# Minibinder design against a Bacillota dTTP/UTP pyrophosphatase

The site on this dTTP/UTP pyrophosphatase from Bacillota posed a mixed chemical problem. An exposed strand offered backbone hydrogen bonds, while the neighbouring helices presented hydrophobic side chains interspersed with charged ones. A binder had to cover the nonpolar surface without leaving polar groups cut off from water and unpaired.

Target sequence: MKKIILASASPRRKELLLKYNIKPIIIESKIEERISQKETAAQIAMALSFEKANQVAKGFKDGEIIIGADTIVTCKGKVLGKPKNQDEGKDMLKFLSGKEHEVITGISIVKSNSNIKIIDYERTMVKFRKLTYKKIENYIKTKEYIDKAGGYAIQGLGGILVESINGCYFNVMGLPIYKLDILLERHFDISLL

Starting minibinder, 63 residues: MKEYVKIKIDPKKSPREQALEAVKEMKENGIKGELVVKSKNPEKQDALIRAVVKIFLKEKFKR

Predicted complex (target, then binder):
Amino acid sequence: MKKIILASASPRRKELLLKYNIKPIIIESKIEERISQKETAAQIAMALSFEKANQVAKGFKDGEIIIGADTIVTCKGKVLGKPKNQDEGKDMLKFLSGKEHEVITGISIVKSNSNIKIIDYERTMVKFRKLTYKKIENYIKTKEYIDKAGGYAIQGLGGILVESINGCYFNVMGLPIYKLDILLERHFDISLL
Amino acid sequence: MKEYVKIKIDPKKSPREQALEAVKEMKENGIKGELVVKSKNPEKQDALIRAVVKIFLKEKFKR
Repeated sequence: MKKIILASASPRRKELLLKYNIKPIIIESKIEERISQKETAAQIAMALSFEKANQVAKGFKDGEIIIGADTIVTCKGKVLGKPKNQDEGKDMLKFLSGKEHEVITGISIVKSNSNIKIIDYERTMVKFRKLTYKKIENYIKTKEYIDKAGGYAIQGLGGILVESINGCYFNVMGLPIYKLDILLERHFDISLL
Repeated sequence: MKEYVKIKIDPKKSPREQALEAVKEMKENGIKGELVVKSKNPEKQDALIRAVVKIFLKEKFKR
């Protein structure tokens, strides 16, 4: 089996791959992330996923499979990044409360020293229940909001914030594993099962 | 049924010209976003991918 390299430092993406017995080499991209107000969430997610995988692939030559991913949360036209502090986390949860938002992950696969590059994306709609100020404060006190786009983790304690989803659950965690399996099998004859 | 767009770089066409062709093919076949680009020219390959992202994904998700 070819070496798989995950061009992401996300523990959640690593854990998802490990679940399928893929032990990826983790190499964080050094690409500066820029968000233009004129770009859609899907454009940003796909572009960043590609640039990360493409940059990491330059360091390899033996046909390694480099997977890039980038996840954007958007609600009512506003991109919600990772909270910089506790107050920003509270503000994000207040803004998402009672609303539907989109989680969009760009995914890219670059095989090193080869002529093939692949890009795709996945979109999941997520609806938050209405949240009281006390619920928001209690969630923020858990510190789970840290390093999460949108300030929450559906797979953790943040599960109580989510009323429903339409689309891939694992996309909300940051890696649409079903789509990754399709891409890997279709283009590289690699099956996660 | 066509589920993705596969492009070989045509050296006689600009990346923008080929990106427009790829987007047309995506729309005509109902392809959501999977794009595969094959080329021994990495600069043109990357330029095409970037161009497709800028053209195709200007459509917003509306509901």

All structures and outcomes here were computed, not measured, and real binding may differ. In the starting model, the binder's second strand paired with the target's Lys117 and Ile119, and its second helix lay against the target helix bearing Gln43, Met46 and Phe50. Each candidate introduced substitutions into the current lead, initially the starting binder.

## 1. R50Y/K54H

In the binder's second helix, Arg50 formed a salt bridge with target Glu51, and Lys54 made a backbone hydrogen bond to target Gln43. Relative to the current lead, R50Y/K54H weakened the predicted association and was dropped.

Tyr50 lay against the target's Ala47, Phe50 and Glu51, while His54 kept the backbone bond. The added packing may not have repaid the lost charge pair, although neither substitution was tested alone.

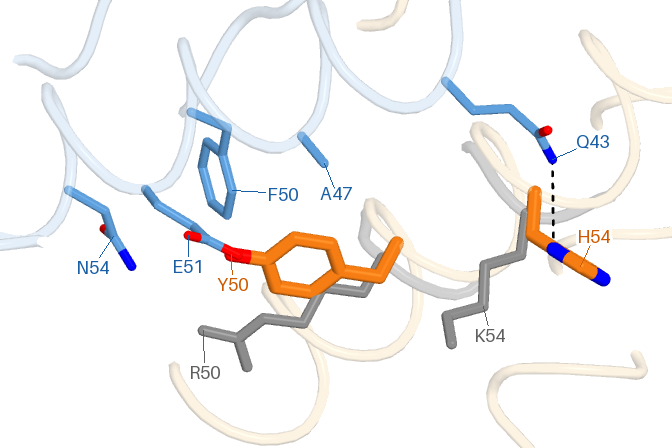
R50Y/K54H near target Ala47, Phe50, Glu51 and Gln43, with old side chains in gray, new ones in orange and target residues in blue. Only one of the repeated predictions is pictured each time, with dashes for its possible hydrogen bonds; only those that persist from model to model count as bonds in the text.

## 2. Q45R/V53I

Gln45, early in the same helix, hydrogen-bonded to the backbone of target Asn115 and rested on target Lys117. Binder Val53 contacted target Gln43 and Met46. Q45R/V53I was flagged as probably looser than the current lead in the prediction, and was set aside.

Ile53 additionally reached target Ala47 and Ile119. Arg45 bonded to the backbone of target Ser114 but brought its positive charge close to Lys117, a repulsion that may have outweighed the extra packing.

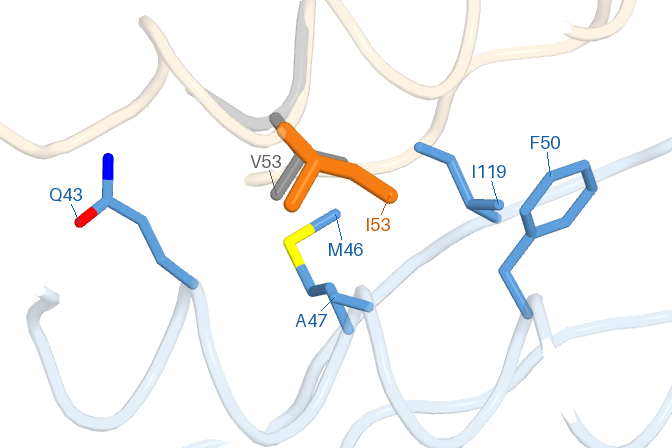
V53I with target Gln43, Met46, Ala47, Phe50 and Ile119.

## 3. S39G

Ser39, in the loop after the binder's second strand, shared a backbone-to-backbone hydrogen bond with target Asn115. In a word, the prediction for S39G was better, and it became the current lead.

Gly39 kept the same bond, so the contacts did not explain the gain. Glycine's wider range of backbone angles may have eased the loop.

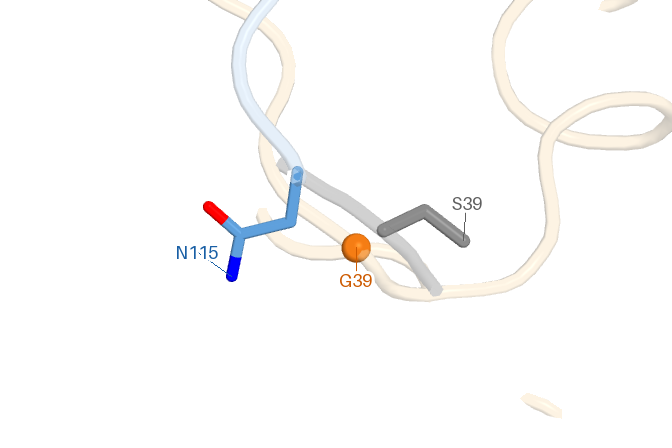
S39G beside target Asn115.

## 4. E34N/Q45Y

Glu34, just before the binder's second strand, made a salt bridge to target Arg186, a hydrogen bond to His187 and a backbone bond to Asp120, and also touched Leu183. Binder Gln45 met target Asn115 and Lys117. Relative to the current lead, E34N/Q45Y greatly weakened the predicted association and was rejected.

The binder could not be placed reliably, leaving no new contacts to interpret. Shorter, neutral asparagine could not have kept the salt bridge, but the bulky tyrosine may also have contributed.

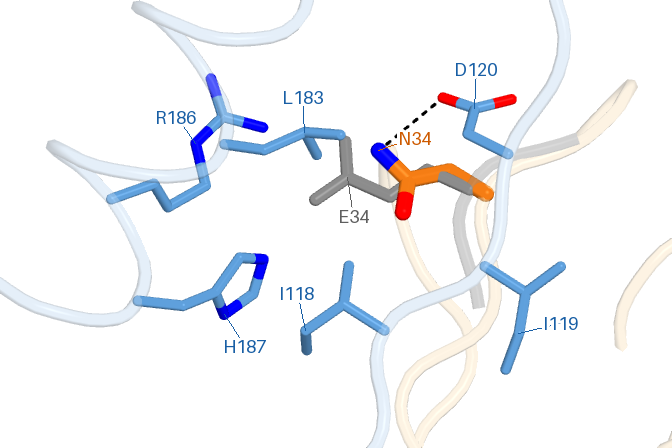
E34N with target Asp120, Leu183, Arg186 and His187.

## 5. V37E/L57I

Val37, in the binder's second strand, paired through its backbone with target Lys117. Leu57, late in the second helix, sat among the target's Ala42, Gln43, Met46 and Tyr121. The prediction flagged V37E/L57I as probably far looser than the current lead, which was retained.

No dependable binding geometry emerged. Glutamate favors strands less than valine does, and β-branched isoleucine suits helices less than leucine, so either could have disturbed the binder.

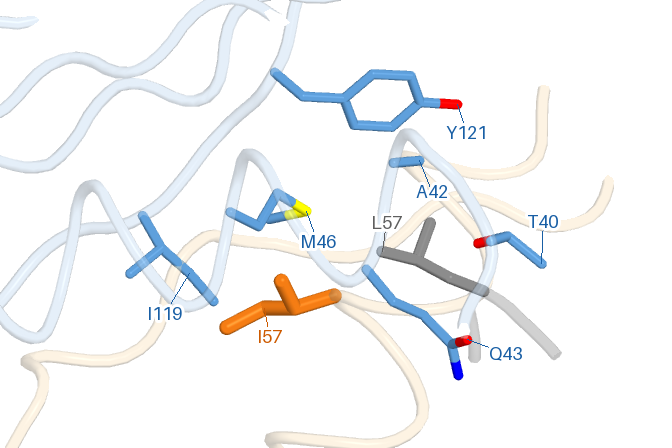
L57I laid onto the earlier design's pose, with target Ala42, Gln43, Met46 and Tyr121.

## 6. G33K

Binder loop residue Gly33 only grazed the target's Met46, Ile119, Asp120 and Tyr121. The computed verdict on G33K was much worse, and it was discarded.

Lys33 leaned on Tyr121 but approached the like charge of target Lys179, and binder Glu34 lost its backbone bond to Asp120. A long, positive side chain probably both displaced the loop and met repulsion.

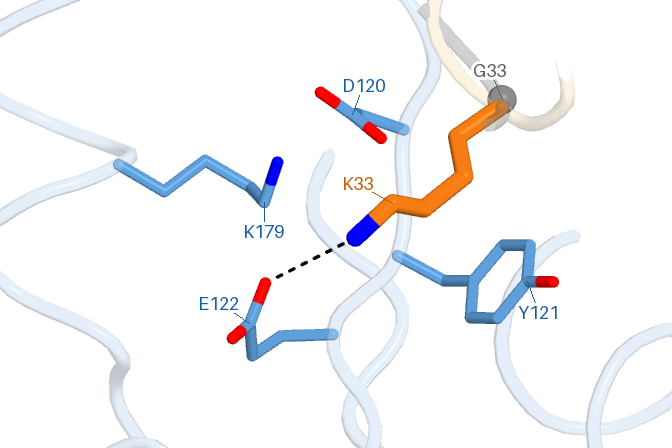
G33K with target Asp120, Tyr121, Glu122 and Lys179.

## 7. K32N/E34T

In the same loop, Lys32 brushed target Tyr121, while Glu34 engaged target Asp120, Leu183, Arg186 and His187. Relative to the current lead, K32N/E34T weakened the modelled association and was not kept.

Asn32 gained a backbone hydrogen bond to Tyr121, but Thr34 contacted only Asp120, with which it formed a hydrogen bond. Losing the links to Arg186 and His187 plausibly cost more than was gained by removing a negative charge near Asp120.

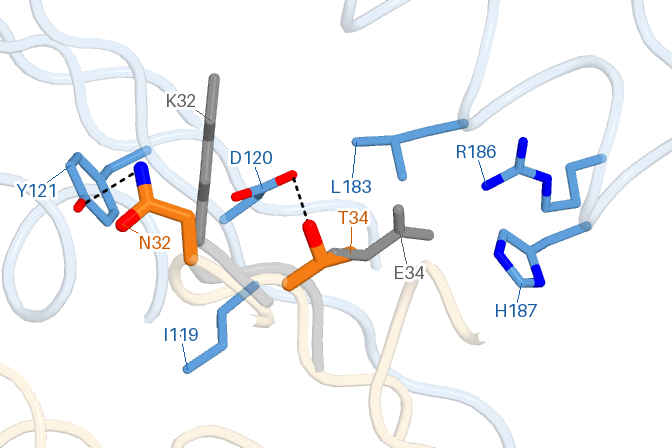
K32N/E34T with target Asp120, Tyr121, Arg186 and His187.

## 8. D46Y/I49M

Asp46, in the binder's second helix, formed a salt bridge with target Lys117, hydrogen-bonded to Asn54 and touched Phe50. Binder Ile49 nestled against target Phe50, Lys117 and Ile119. D46Y/I49M was flagged as probably much looser in the model, leaving the current lead in place.

Tyr46 touched Phe50 and bonded to target Glu51, giving up both original polar partners. Met49 contacted target Ala47, Phe50 and Ile119. Binder Val36 also lost contact with target Ile116 and His187, suggesting that the disturbance spread to the strand.

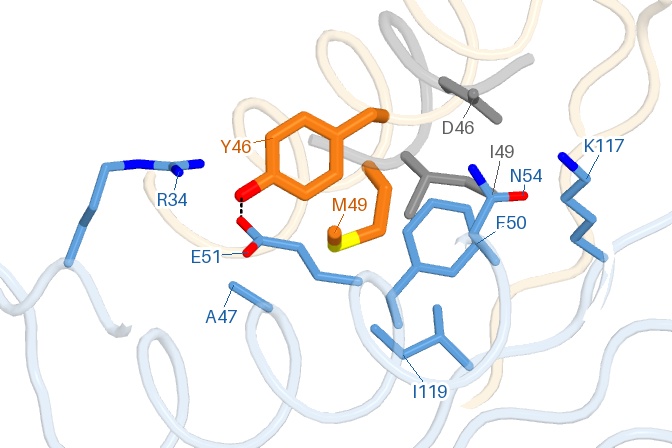
D46Y/I49M with target Ala47, Phe50, Glu51, Asn54, Lys117 and Ile119.

## 9. D46L

This candidate changed only Asp46, the partner of target Lys117, Asn54 and Phe50. Summed up briefly, D46L was predicted to be far worse, and it was dropped.

Leu46 lay against target Ala47, Phe50 and Glu51, and binder Val36 again lost contacts. Leucine resembles aspartate in branching but cannot form its salt bridge or hydrogen bond. This isolated substitution suggested that those polar links helped to position the binder.

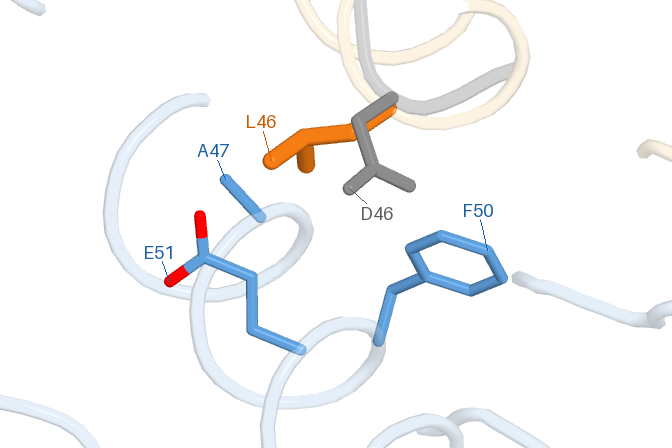
D46L with target Ala47, Phe50 and Glu51, the old binder laid onto the new pose.

## 10. Q45T/K54V

Binder Gln45 reached target Asn115 and Lys117, and binder Lys54 made its backbone bond to target Gln43. Relative to the current lead, Q45T/K54V sharply weakened the expected association and was rejected.

Val54 preserved the backbone bond, whereas Thr45 lost Asn115 and scarcely reached Lys117. Threonine was probably too short, and two new β-branched residues may also have destabilized the helix.

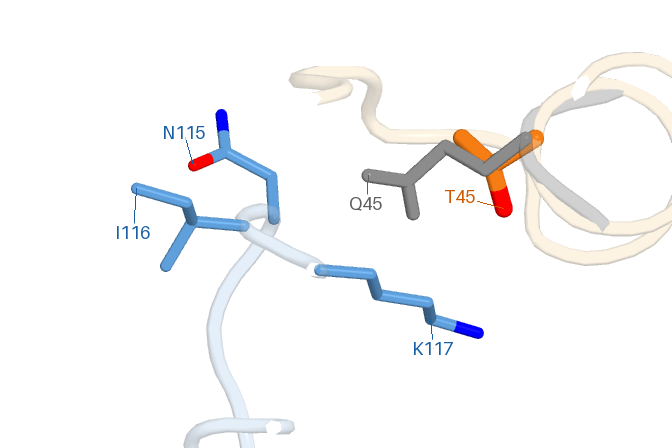
Q45T with target Asn115, Ile116 and Lys117.

## 11. E34N/V37N

Glu34 tied the binder's loop to target Asp120, Arg186 and His187, while Val37 paired its strand with target Lys117. The prediction flagged E34N/V37N as probably far looser than the current lead, and it was discarded.

As with the earlier candidate containing E34N, no trustworthy pose was found. That recurrence pointed toward the missing glutamate, but Val37 had also been replaced in another candidate that could not be placed, so the cause remained unresolved.

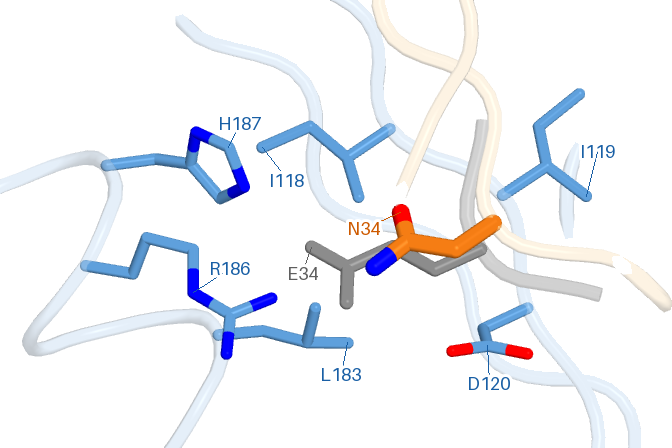
E34N with target Ile118, Asp120, Leu183, Arg186 and His187.

## 12. E28K/K60F

Glu28, in the binder's first helix, had no persistent target contact, and Lys60, in its tail, only skimmed target Tyr121. In a word, the prediction for E28K/K60F was worse, so the current lead stood.

Neither new side chain settled on the target, and binder Phe61 lost contact with target Thr40. The tail may have shifted, but the contacts explained little.

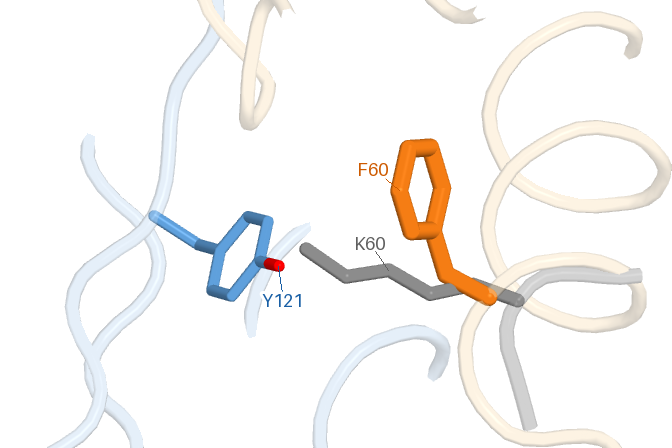
K60F with target Tyr121.

## 13. V36S/P42L

Val36, on the binder's second strand, rested against target Ile116, Ile118 and His187. Pro42, at the start of the second helix, lightly touched target Lys117. Relative to the current lead, V36S/P42L weakened the predicted association and was set aside.

Ser36 made only glancing contact with valine's former partners, and Leu42 hardly engaged target Ser114 or Lys117. Small, polar serine probably covered the hydrophobic patch poorly, though removing the proline may also have mattered.

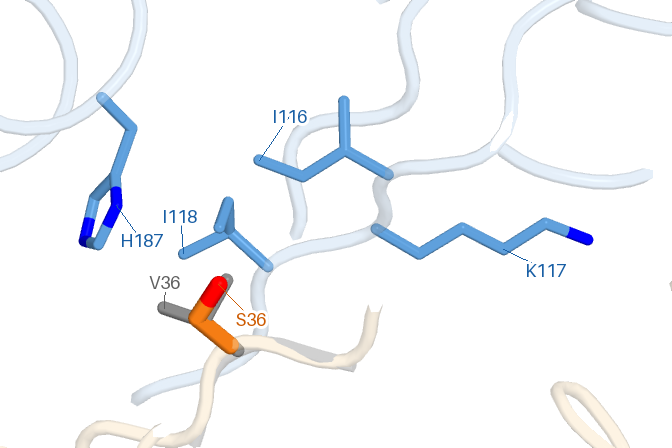
V36S with target Ile116, Lys117, Ile118 and His187.

## 14. Q45M/V53I

Binder Gln45 bonded to the backbone of target Asn115 and touched Lys117, while binder Val53 lay against target Gln43 and Met46. Q45M/V53I was flagged as probably tighter in the prediction, and both substitutions joined S39G in the current lead.

Met45 traded the hydrogen bond for packing along target Asn115, Ile116 and Lys117, and Ile53 added target Ala47 and Ile119. V53I had earlier lost ground when paired with Q45R, suggesting that a long, neutral side chain suited the neighbourhood of Lys117 better than a positive one. That candidate lacked S39G, however, and neither Q45M nor V53I was tested alone.

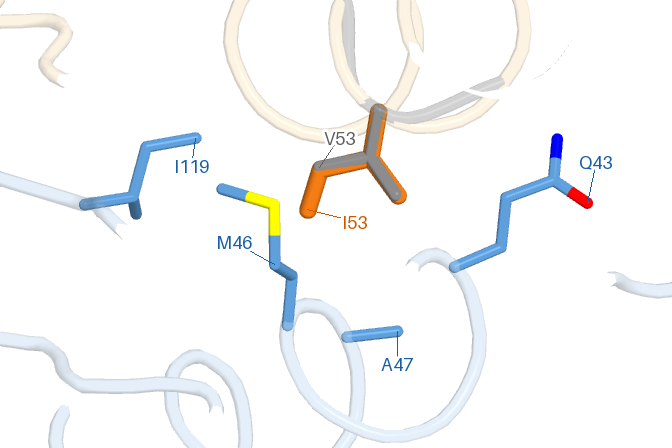
V53I with target Gln43, Met46, Ala47 and Ile119.

## 15. K6E/L57F

Lys6, on the binder's first strand, made no lasting target contact. Binder Leu57 sat among target Ala42, Gln43, Met46 and Tyr121. The one-word prediction for K6E/L57F was better, and both substitutions were carried forward.

Phe57 contacted Ala42, Met46 and Tyr121 and made a backbone hydrogen bond to target Thr40, while Glu6 remained unengaged. The aromatic ring plausibly filled this hydrophobic patch more fully, although an indirect effect of K6E could not be excluded.

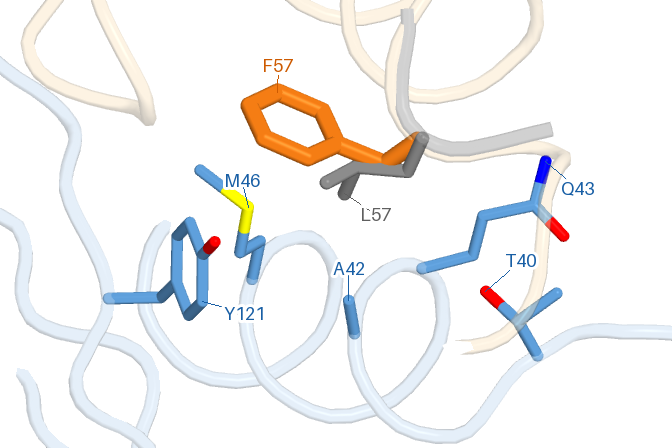
L57F with target Thr40, Ala42, Gln43, Met46 and Tyr121.

## The resulting design and the target's preferences

The best design carried K6E/S39G/Q45M/V53I/L57F. It was predicted to be far better than the start, with a confidently modelled interface.

Final sequence: MKEYVEIKIDPKKSPREQALEAVKEMKENGIKGELVVKGKNPEKMDALIRAVIKIFFKEKFKR

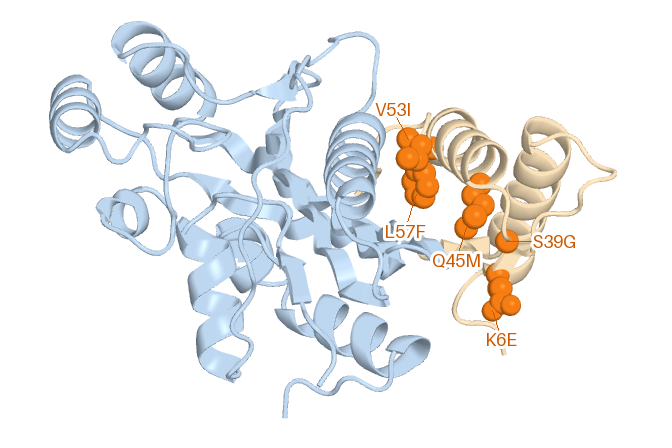
The final complex, with the target in pale blue, the binder in pale orange and side chains differing from the start as orange spheres.

The predictions favored a binder whose backbone at positions 35, 37 and 39 paired with target Ile119, Lys117 and Asn115, with glycine preferred over serine at 39. Two acidic binder residues appeared to anchor this arrangement: Asp46 against target Lys117 and Asn54, and Glu34 against target Arg186 and His187. Only Asp46 had the support of an isolated substitution.

Around these anchors, the favored binder side chains were hydrophobic. Val36 covered target Ile116 and Ile118, Met45 ran beside target Lys117, Ile49 and Ile53 bridged the target's helix and strand, and Phe57 met target Met46 and Tyr121. These preferences all came from paired substitutions.

The predictions argued against trading salt bridges for packing, including that of binder Arg50, and against positive charges at binder positions 33 and 45, near target lysines. They also disfavored candidates with polar replacements for Val36 or Val37, or a short side chain at 45. Added hydrophobic bulk was favored only where the charge pairs and strand pairing stayed intact.